# Antibody Fv design against a Streptomyces WYL domain-containing protein

The binder, an antibody Fv, covers a stretch of helix, neighbouring strands and their loops on a WYL domain-containing protein from an unclassified Streptomyces. All structures and binding changes here come from computation, with no lab measurements.

Target: MIRTLRTARRSLRAALAAGRHMVSAAISAHHRLLVRLLAAADTGAVVRIRYQDQHGTVSVRDISPHTLRPTNAGDITVRAFDWRDGEDTTFRTDRIQLAA

Starting design: VH: DVQLQESGPSLVKPSQTLSLTCSVTGDSITNGLWSWIRKFPGNRLEYMGYVDAFGDTDYNPSLKSRISITRDTSKNQYYLDLNSVTTEDTATYYCANLPPFYWGQGTLVTVSA VL: DIVLTQSPATLSVTPGNSVSLSCRASQSVYKAFHWYQQKSHESPRLLIKFISKLESGIPSRFSGSGSGTDFTLSINSVETEDFGMYFCQQGSDFPPTFGGGTKLEIK

Modelled complex:
Amino acid sequence: MIRTLRTARRSLRAALAAGRHMVSAAISAHHRLLVRLLAAADTGAVVRIRYQDQHGTVSVRDISPHTLRPTNAGDITVRAFDWRDGEDTTFRTDRIQLAA
Amino acid sequence: DVQLQESGPSLVKPSQTLSLTCSVTGDSITNGLWSWIRKFPGNRLEYMGYVDAFGDTDYNPSLKSRISITRDTSKNQYYLDLNSVTTEDTATYYCANLPPFYWGQGTLVTVSA
Amino acid sequence: DIVLTQSPATLSVTPGNSVSLSCRASQSVYKAFHWYQQKSHESPRLLIKFISKLESGIPSRFSGSGSGTDFTLSINSVETEDFGMYFCQQGSDFPPTFGGGTKLEIK
């Protein structure tokens, strides 16, 4: 009985810790993305991104960020030159993953 | 303004590794996509691969087992290593920042016994 | 890979005449389509970016047009400095690819 309860408690703690690591990794990935976009906007660097639009379509873009701004809804957007389409475009950063 | 300059040997023997250096001035190699492109006799151009602002790489699948692109940010240089060369690797090799559209002057490398 | 097919392979022209160079892509390249000039022993020189945008410092006798898969470089009133190789390039898909080139030579 005691050994079984300690094993079940250990398994629950491991599952909760794994969940916290997954959430922390997602926050760290998004934070790392924002840091890279800010650095690119400051330096003029080109960043390759994977972007999922509002319809779920995924594309890869090379972008030159200009500015990052919060929206009224609390999202963060980046205004950037899009080297695929040759024009400035606004991207939602929550829809971006770094390619490669 | 950004300038790129290739350097390395002009003659390499078959089966050896072709190693080239690109020296960059006017911008940091932490700011973009830094590429190698080659032009064969007969004017065919081939994009070989890049190293990005964060040190990540991607390579043309035609070269994937033989190519390595690396960098040294302290020297503001990036490098091409192409293993196991044959006479078919004879080409003019360019370093390039694409996008935007900056090219080096190119260096001819001949692979010959 | 996206294949770019340039035609003709060689185009002979008398200075003062106008010419058009063709490039066809095997699939849509969106607007990531560019034209280069390359003279012997030189690096490629960008002429036209994003199908039709003239690069700074390039003479206005050069123009680009097209969409989807069919693209054209036009040179109005060719000058002697225009002879050389012309390449198209797509940047919409990895790896970027180039056309086989068109040699523009004096007639």

Numbering runs sequentially along each chain. Each candidate is built on, and compared with, the best design so far.

## Candidate 1: light-chain F50L

Light-chain F50, in CDR-L2, rests against target F81, W83 and G86. Variant F50L gives a large predicted affinity loss and is dropped. The complex cannot be modelled reliably; leucine may be a poor substitute for a flat ring beside these aromatics.

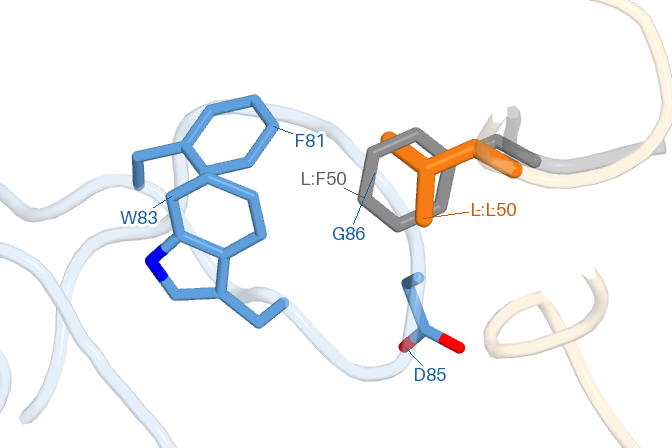
Light-chain F50L, overlaid on the earlier pose, near target F81, W83, D85 and G86 (old side chain gray, new orange, target blue). Throughout, dashed lines are the polar contacts of just the one model drawn; the discussion ignores those that don't recur across predictions.

## Candidate 2: heavy-chain F54D

Heavy-chain F54, in CDR-H2, lies against R36 on the target helix. Binding-wise, the F54D variant is predicted to be badly impaired, and it is dropped. No dependable pose emerges. Aspartate could pair with arginine, but the ring's broad surface apparently matters more.

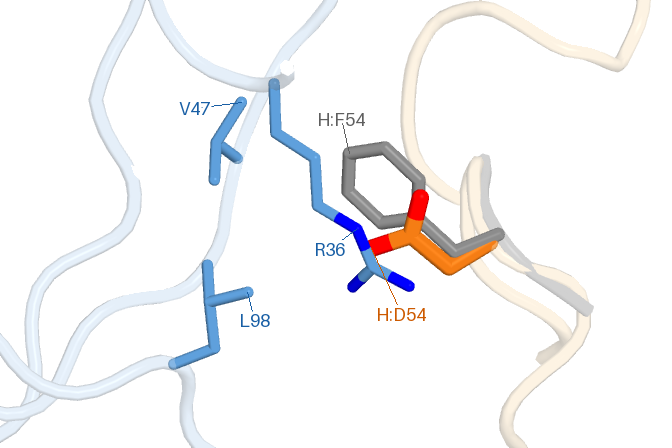
Heavy-chain F54D, overlaid on the earlier pose, near target R36, V47 and L98.

## Candidate 3: heavy-chain N31Y and G32D

In CDR-H1, heavy-chain N31 hydrogen-bonds to target T43, while G32 grazes target A45 and V46. In the prediction, N31Y with G32D seems to hurt binding, so neither stays. The pose is uncertain. Added bulk, or charge beside nonpolar residues, could be responsible.

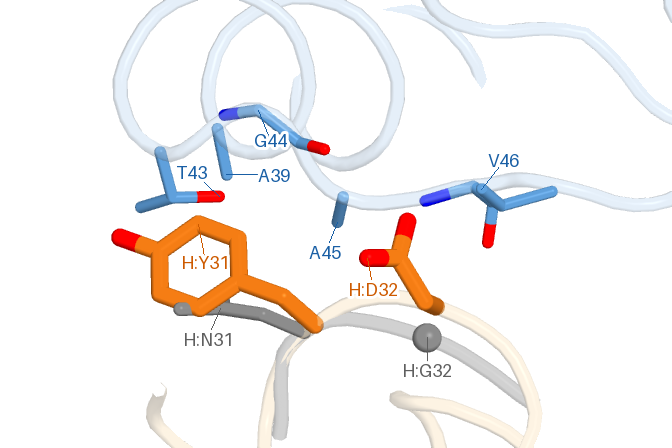
Heavy-chain N31Y and G32D, overlaid on the earlier pose, near target T43, A45 and V46.

## Candidate 4: heavy-chain F101Y

Heavy-chain F101, in CDR-H3, contacts target W83. Variant F101Y brings a large predicted affinity loss and is discarded. With no reliable pose, one can only suspect that the added hydroxyl lacks room or a partner.

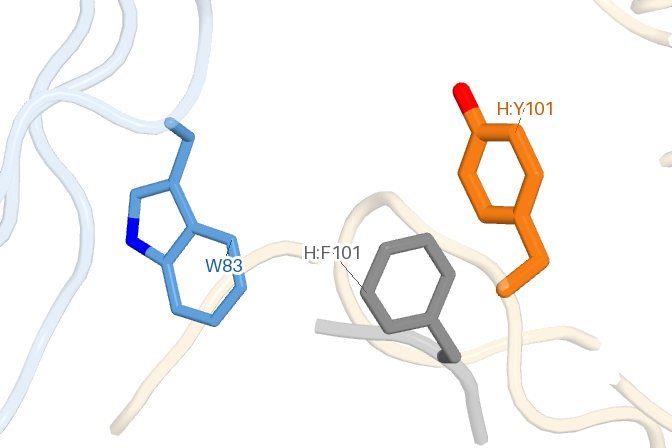
Heavy-chain F101Y beside target W83.

## Candidate 5: heavy-chain F54W

The ring of heavy-chain F54 sits on target R36. Predicted binding is improved in the F54W variant, which becomes the best design so far. Tryptophan retains R36 and also reaches target V47. Together with the aspartate result, this suggests that the site rewards aromatic surface.

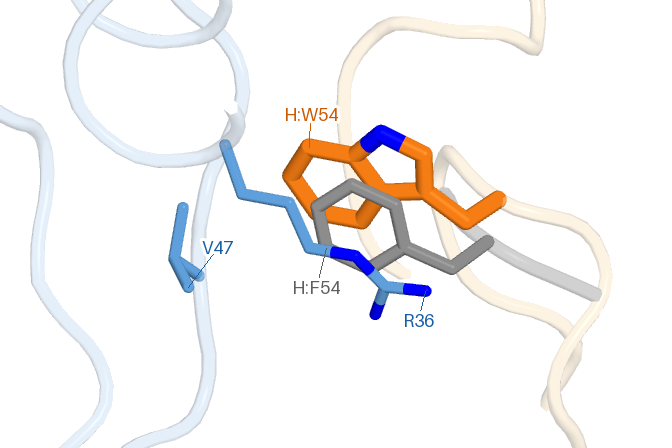
Heavy-chain F54W with target R36 and V47.

## Candidate 6: heavy-chain N31F and L33D

Heavy-chain N31 hydrogen-bonds to target T43 and touches A45; heavy-chain L33 leans on target V46. N31F with L33D seems to hurt predicted binding severely, and both are dropped. The binder has no trustworthy placement. Losing the hydrogen bond or bringing aspartate near V46 and the acidic target D62 might explain it.

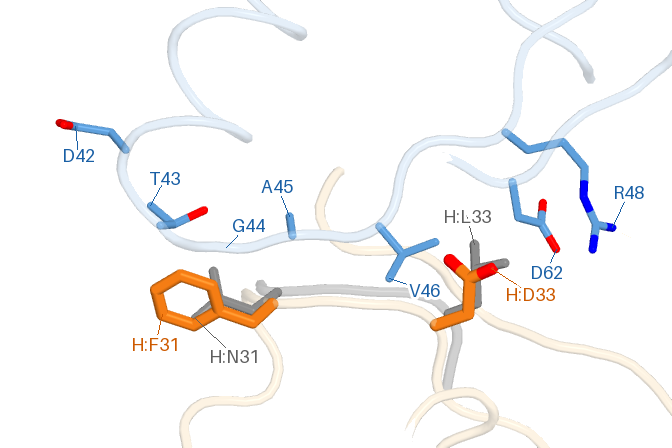
Heavy-chain N31F and L33D, overlaid on the earlier pose, near target T43, A45, V46 and D62.

## Candidate 7: light-chain F94D

Light-chain F94, in CDR-L3, only brushes target R48. Variant F94D yields a predicted affinity gain and is carried forward. The aspartate forms a salt bridge with R48, and heavy-chain L33 now meets that arginine too. Charge pairing probably offers more than a glancing ring in this setting.

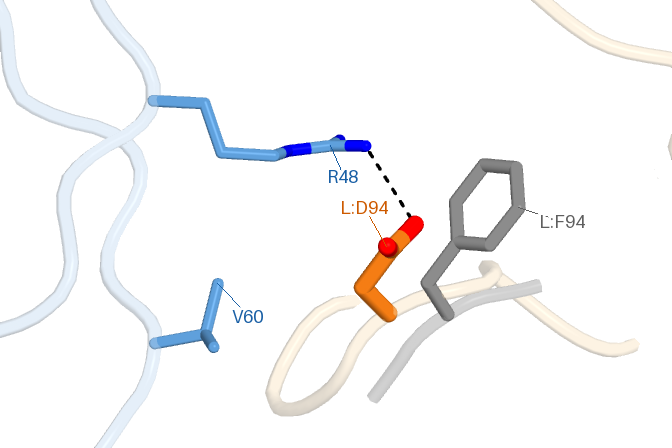
Light-chain F94D with target R48 and V60.

## Candidate 8: light-chain F50R

Light-chain F50 nestles among target F81, W83 and G86. Modelled binding is heavily impaired in the F50R variant, so phenylalanine stays. No convincing pose results. A flexible, charged side chain presumably fits this aromatic patch poorly, even with target D85 nearby.

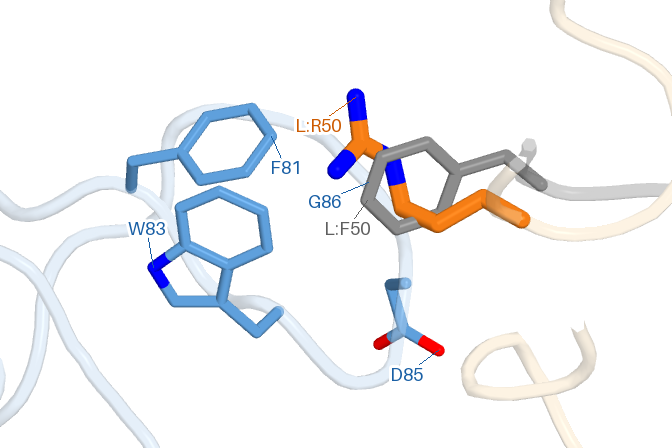
Light-chain F50R, overlaid on the earlier pose, near target F81, W83, D85 and G86.

## Candidate 9: heavy-chain L33R and P99H

Heavy-chain L33 touches target V46 and R48, and heavy-chain P99, in CDR-H3, touches target V46, D62 and W83. L33R with P99H seems to help predicted binding, and both are kept.

R33 forms a salt bridge with D62, although it also approaches the like-charged R48. H99 hydrogen-bonds to D62 and contacts W83, and both new residues cover V46. Elsewhere, heavy-chain W54 gains target A40 and heavy-chain D58 pairs with R48. Heavy-chain N31 loses its hydrogen bond to target T43, Y50 its packing on R48, and P100 its contact with W83. Giving D62 polar partners plausibly drives the gain, but neither mutation can be credited alone.

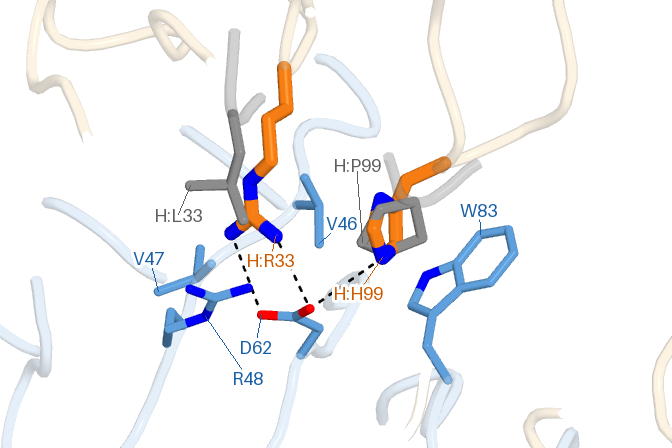
Heavy-chain L33R and P99H with target V46, R48, D62 and W83.

## Candidate 10: light-chain D94F

Light-chain D94 holds a salt bridge with target R48, and this mutation restores the starting residue. Variant D94F gives a predicted affinity gain and is adopted. Phenylalanine again merely skims R48, while heavy-chain H99 adds packing against target D62. The contacts do not fully explain the reversal; with heavy-chain D58 now paired to R48, another aspartate may be redundant.

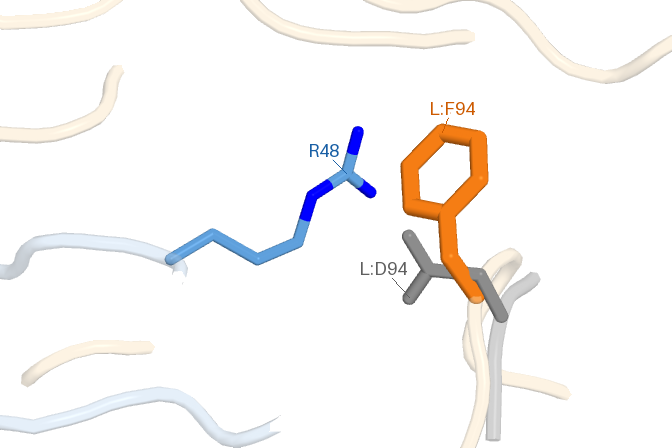
Light-chain D94F with target R48.

## Candidate 11: light-chain V29Y and S92M

Light-chain V29, in CDR-L1, has marginal contact with target R84, and S92, in CDR-L3, has no consistent target partner. Binding-wise, the V29Y/S92M variant is computed to be impaired, and it is set aside. M92 reaches R84 and light-chain F50 gains target D85, but Y29 makes no lasting contact. Tyrosine might disturb its own loop, though the contacts leave the cause open.

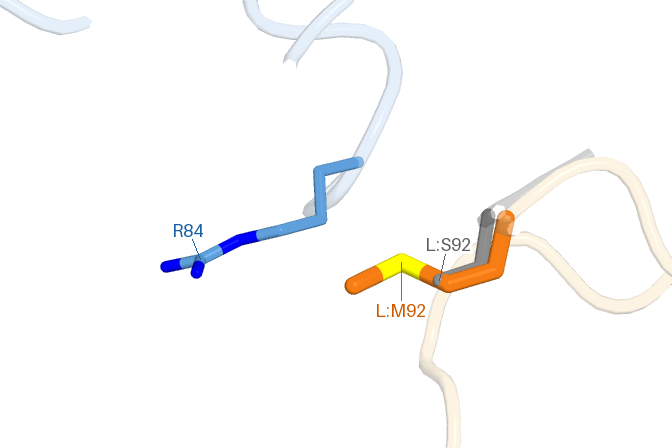
Light-chain S92M with target R84.

## Candidate 12: light-chain F50L

Light-chain F50 still touches target F81, W83 and G86 in the updated design. Here F50L seems to hurt predicted binding greatly and is dropped. Leucine reaches the same residues, but light-chain A32 loses its backbone hydrogen bond and packing with target R84, and heavy-chain W54 loses target A45. The phenyl ring may therefore help position the wider interface.

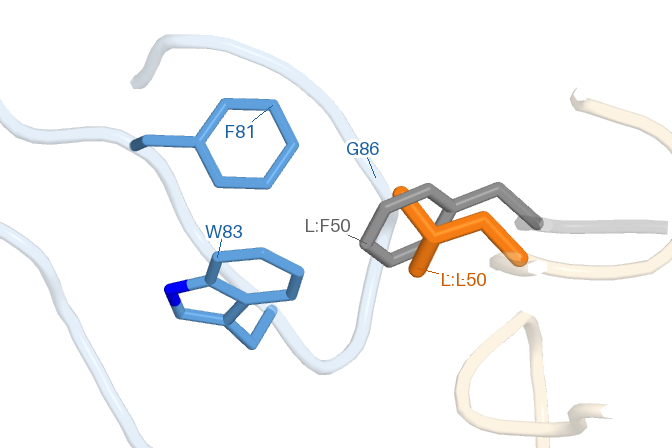
Light-chain F50L with target F81, W83 and G86.

## Candidate 13: heavy-chain H99Y

Heavy-chain H99 contacts target V46, D62 and W83 and hydrogen-bonds to D62. Variant H99Y is predicted to be near affinity parity, so histidine stays. Tyrosine reproduces these interactions, suggesting that either ring can supply both packing and a hydrogen-bond donor.

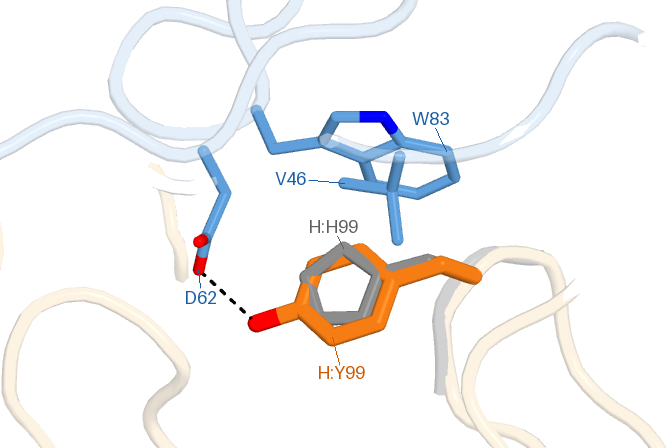
Heavy-chain H99Y with target V46, D62 and W83.

## Candidate 14: heavy-chain Y50F

Heavy-chain Y50, in CDR-H2, lies just within reach of target R48. Predicted binding is essentially unchanged in the Y50F variant, which is not adopted. Phenylalanine makes fuller contact with R48, but neither that contact nor the hydroxyl appears to count for much.

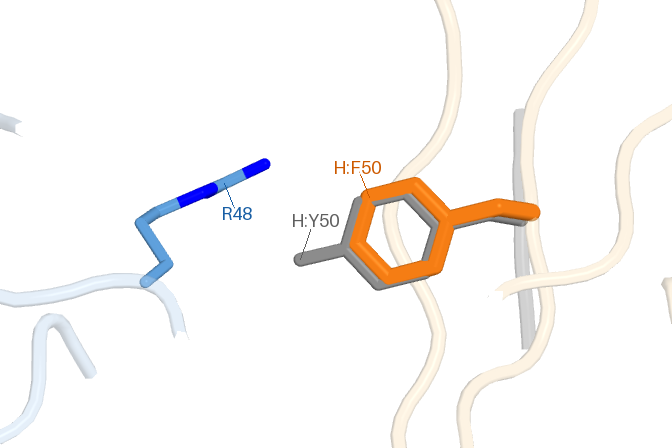
Heavy-chain Y50F with target R48.

## Candidate 15: heavy-chain N31R and Y50D

Heavy-chain N31 rests on target T43, and heavy-chain Y50 grazes target R48. In the model, N31R with Y50D seems to hurt binding, and neither is kept. R31 retains T43. On the heavy chain, D50 and D52 gain salt bridges with target R48 and R36 respectively. However, R33 trades target V46 for R48, and W54 loses target A40. The lost nonpolar packing may outweigh the new charge pairs.

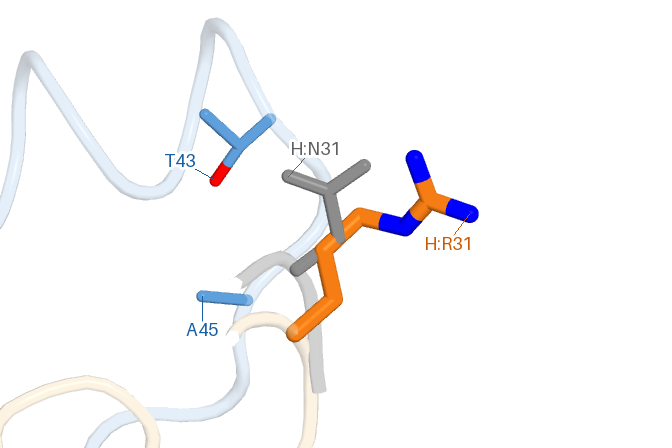
Heavy-chain N31R with target T43 and A45.

## Candidate 16: light-chain K53H

Light-chain K53, in CDR-L2, hydrogen-bonds to the backbone of target G86. Variant K53H shows approximate parity in predicted affinity, and lysine stays. Histidine only brushes G86, so that hydrogen bond probably contributes little.

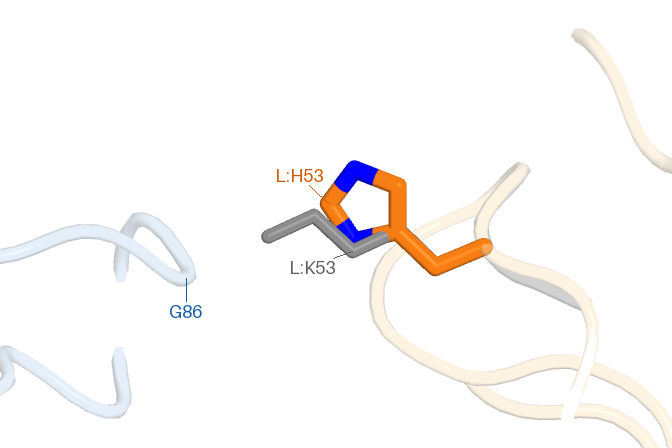
Light-chain K53H with target G86.

## Candidate 17: light-chain F50Y

Light-chain F50 sits against target F81, W83 and G86. Binding-wise, the F50Y variant is predicted to be severely impaired, and it is dropped. Tyrosine hydrogen-bonds to the W83 backbone and touches target D85 and G86, but leaves F81. Heavy-chain F101 loses W83, and light-chain K31 loses its backbone hydrogen bond with target R84. Accommodating the hydroxyl seems to displace neighbouring contacts.

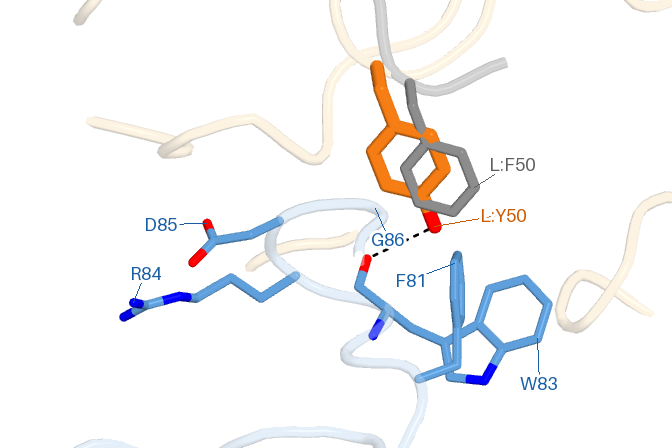
Light-chain F50Y with target F81, W83, R84, D85 and G86.

## The best design overall

The best design is candidate 10, carrying heavy-chain L33R, F54W and P99H with the original light chain. Its interface is confidently modelled, and its predicted binding is far better than the start's.

Final design: VH: DVQLQESGPSLVKPSQTLSLTCSVTGDSITNGRWSWIRKFPGNRLEYMGYVDAWGDTDYNPSLKSRISITRDTSKNQYYLDLNSVTTEDTATYYCANLHPFYWGQGTLVTVSA VL: DIVLTQSPATLSVTPGNSVSLSCRASQSVYKAFHWYQQKSHESPRLLIKFISKLESGIPSRFSGSGSGTDFTLSINSVETEDFGMYFCQQGSDFPPTFGGGTKLEIK

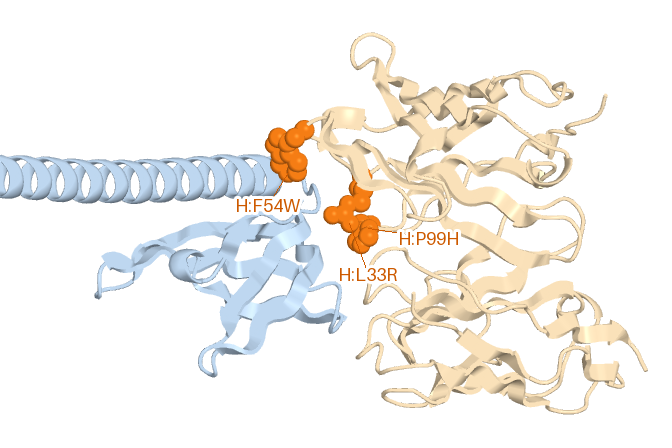
The final complex, with the target pale blue, the binder pale orange and side chains that differ from the start as orange spheres.

## What this target wants

Around target W83, the predictions favor phenylalanine at light-chain 50 and heavy-chain 101. Tyrosine is costly at both, as are leucine and arginine at light-chain 50. Light-chain Y30, K31 and A32 grip the adjoining target R84 and D85, with backbone hydrogen bonds to R84 that look worth preserving.

At heavy-chain 54, the predictions favor tryptophan, spread over target R36, A40, A45 and V47, and disfavor aspartate. Near target V46 and D62, they favor combining packing with polar bonds: arginine at heavy-chain 33 alongside histidine or tyrosine at 99.

Heavy-chain D56 and D58 already pair with target R36 and R48, and further acids near R48 bring no predicted benefit in this setting. Conservative swaps at heavy-chain 50 and light-chain 53 are tolerated. Larger residues at heavy-chain 31 warrant caution, though they appear only alongside other mutations. Above all, the predictions discourage gaining a salt bridge or hydrogen bond at the expense of existing packing.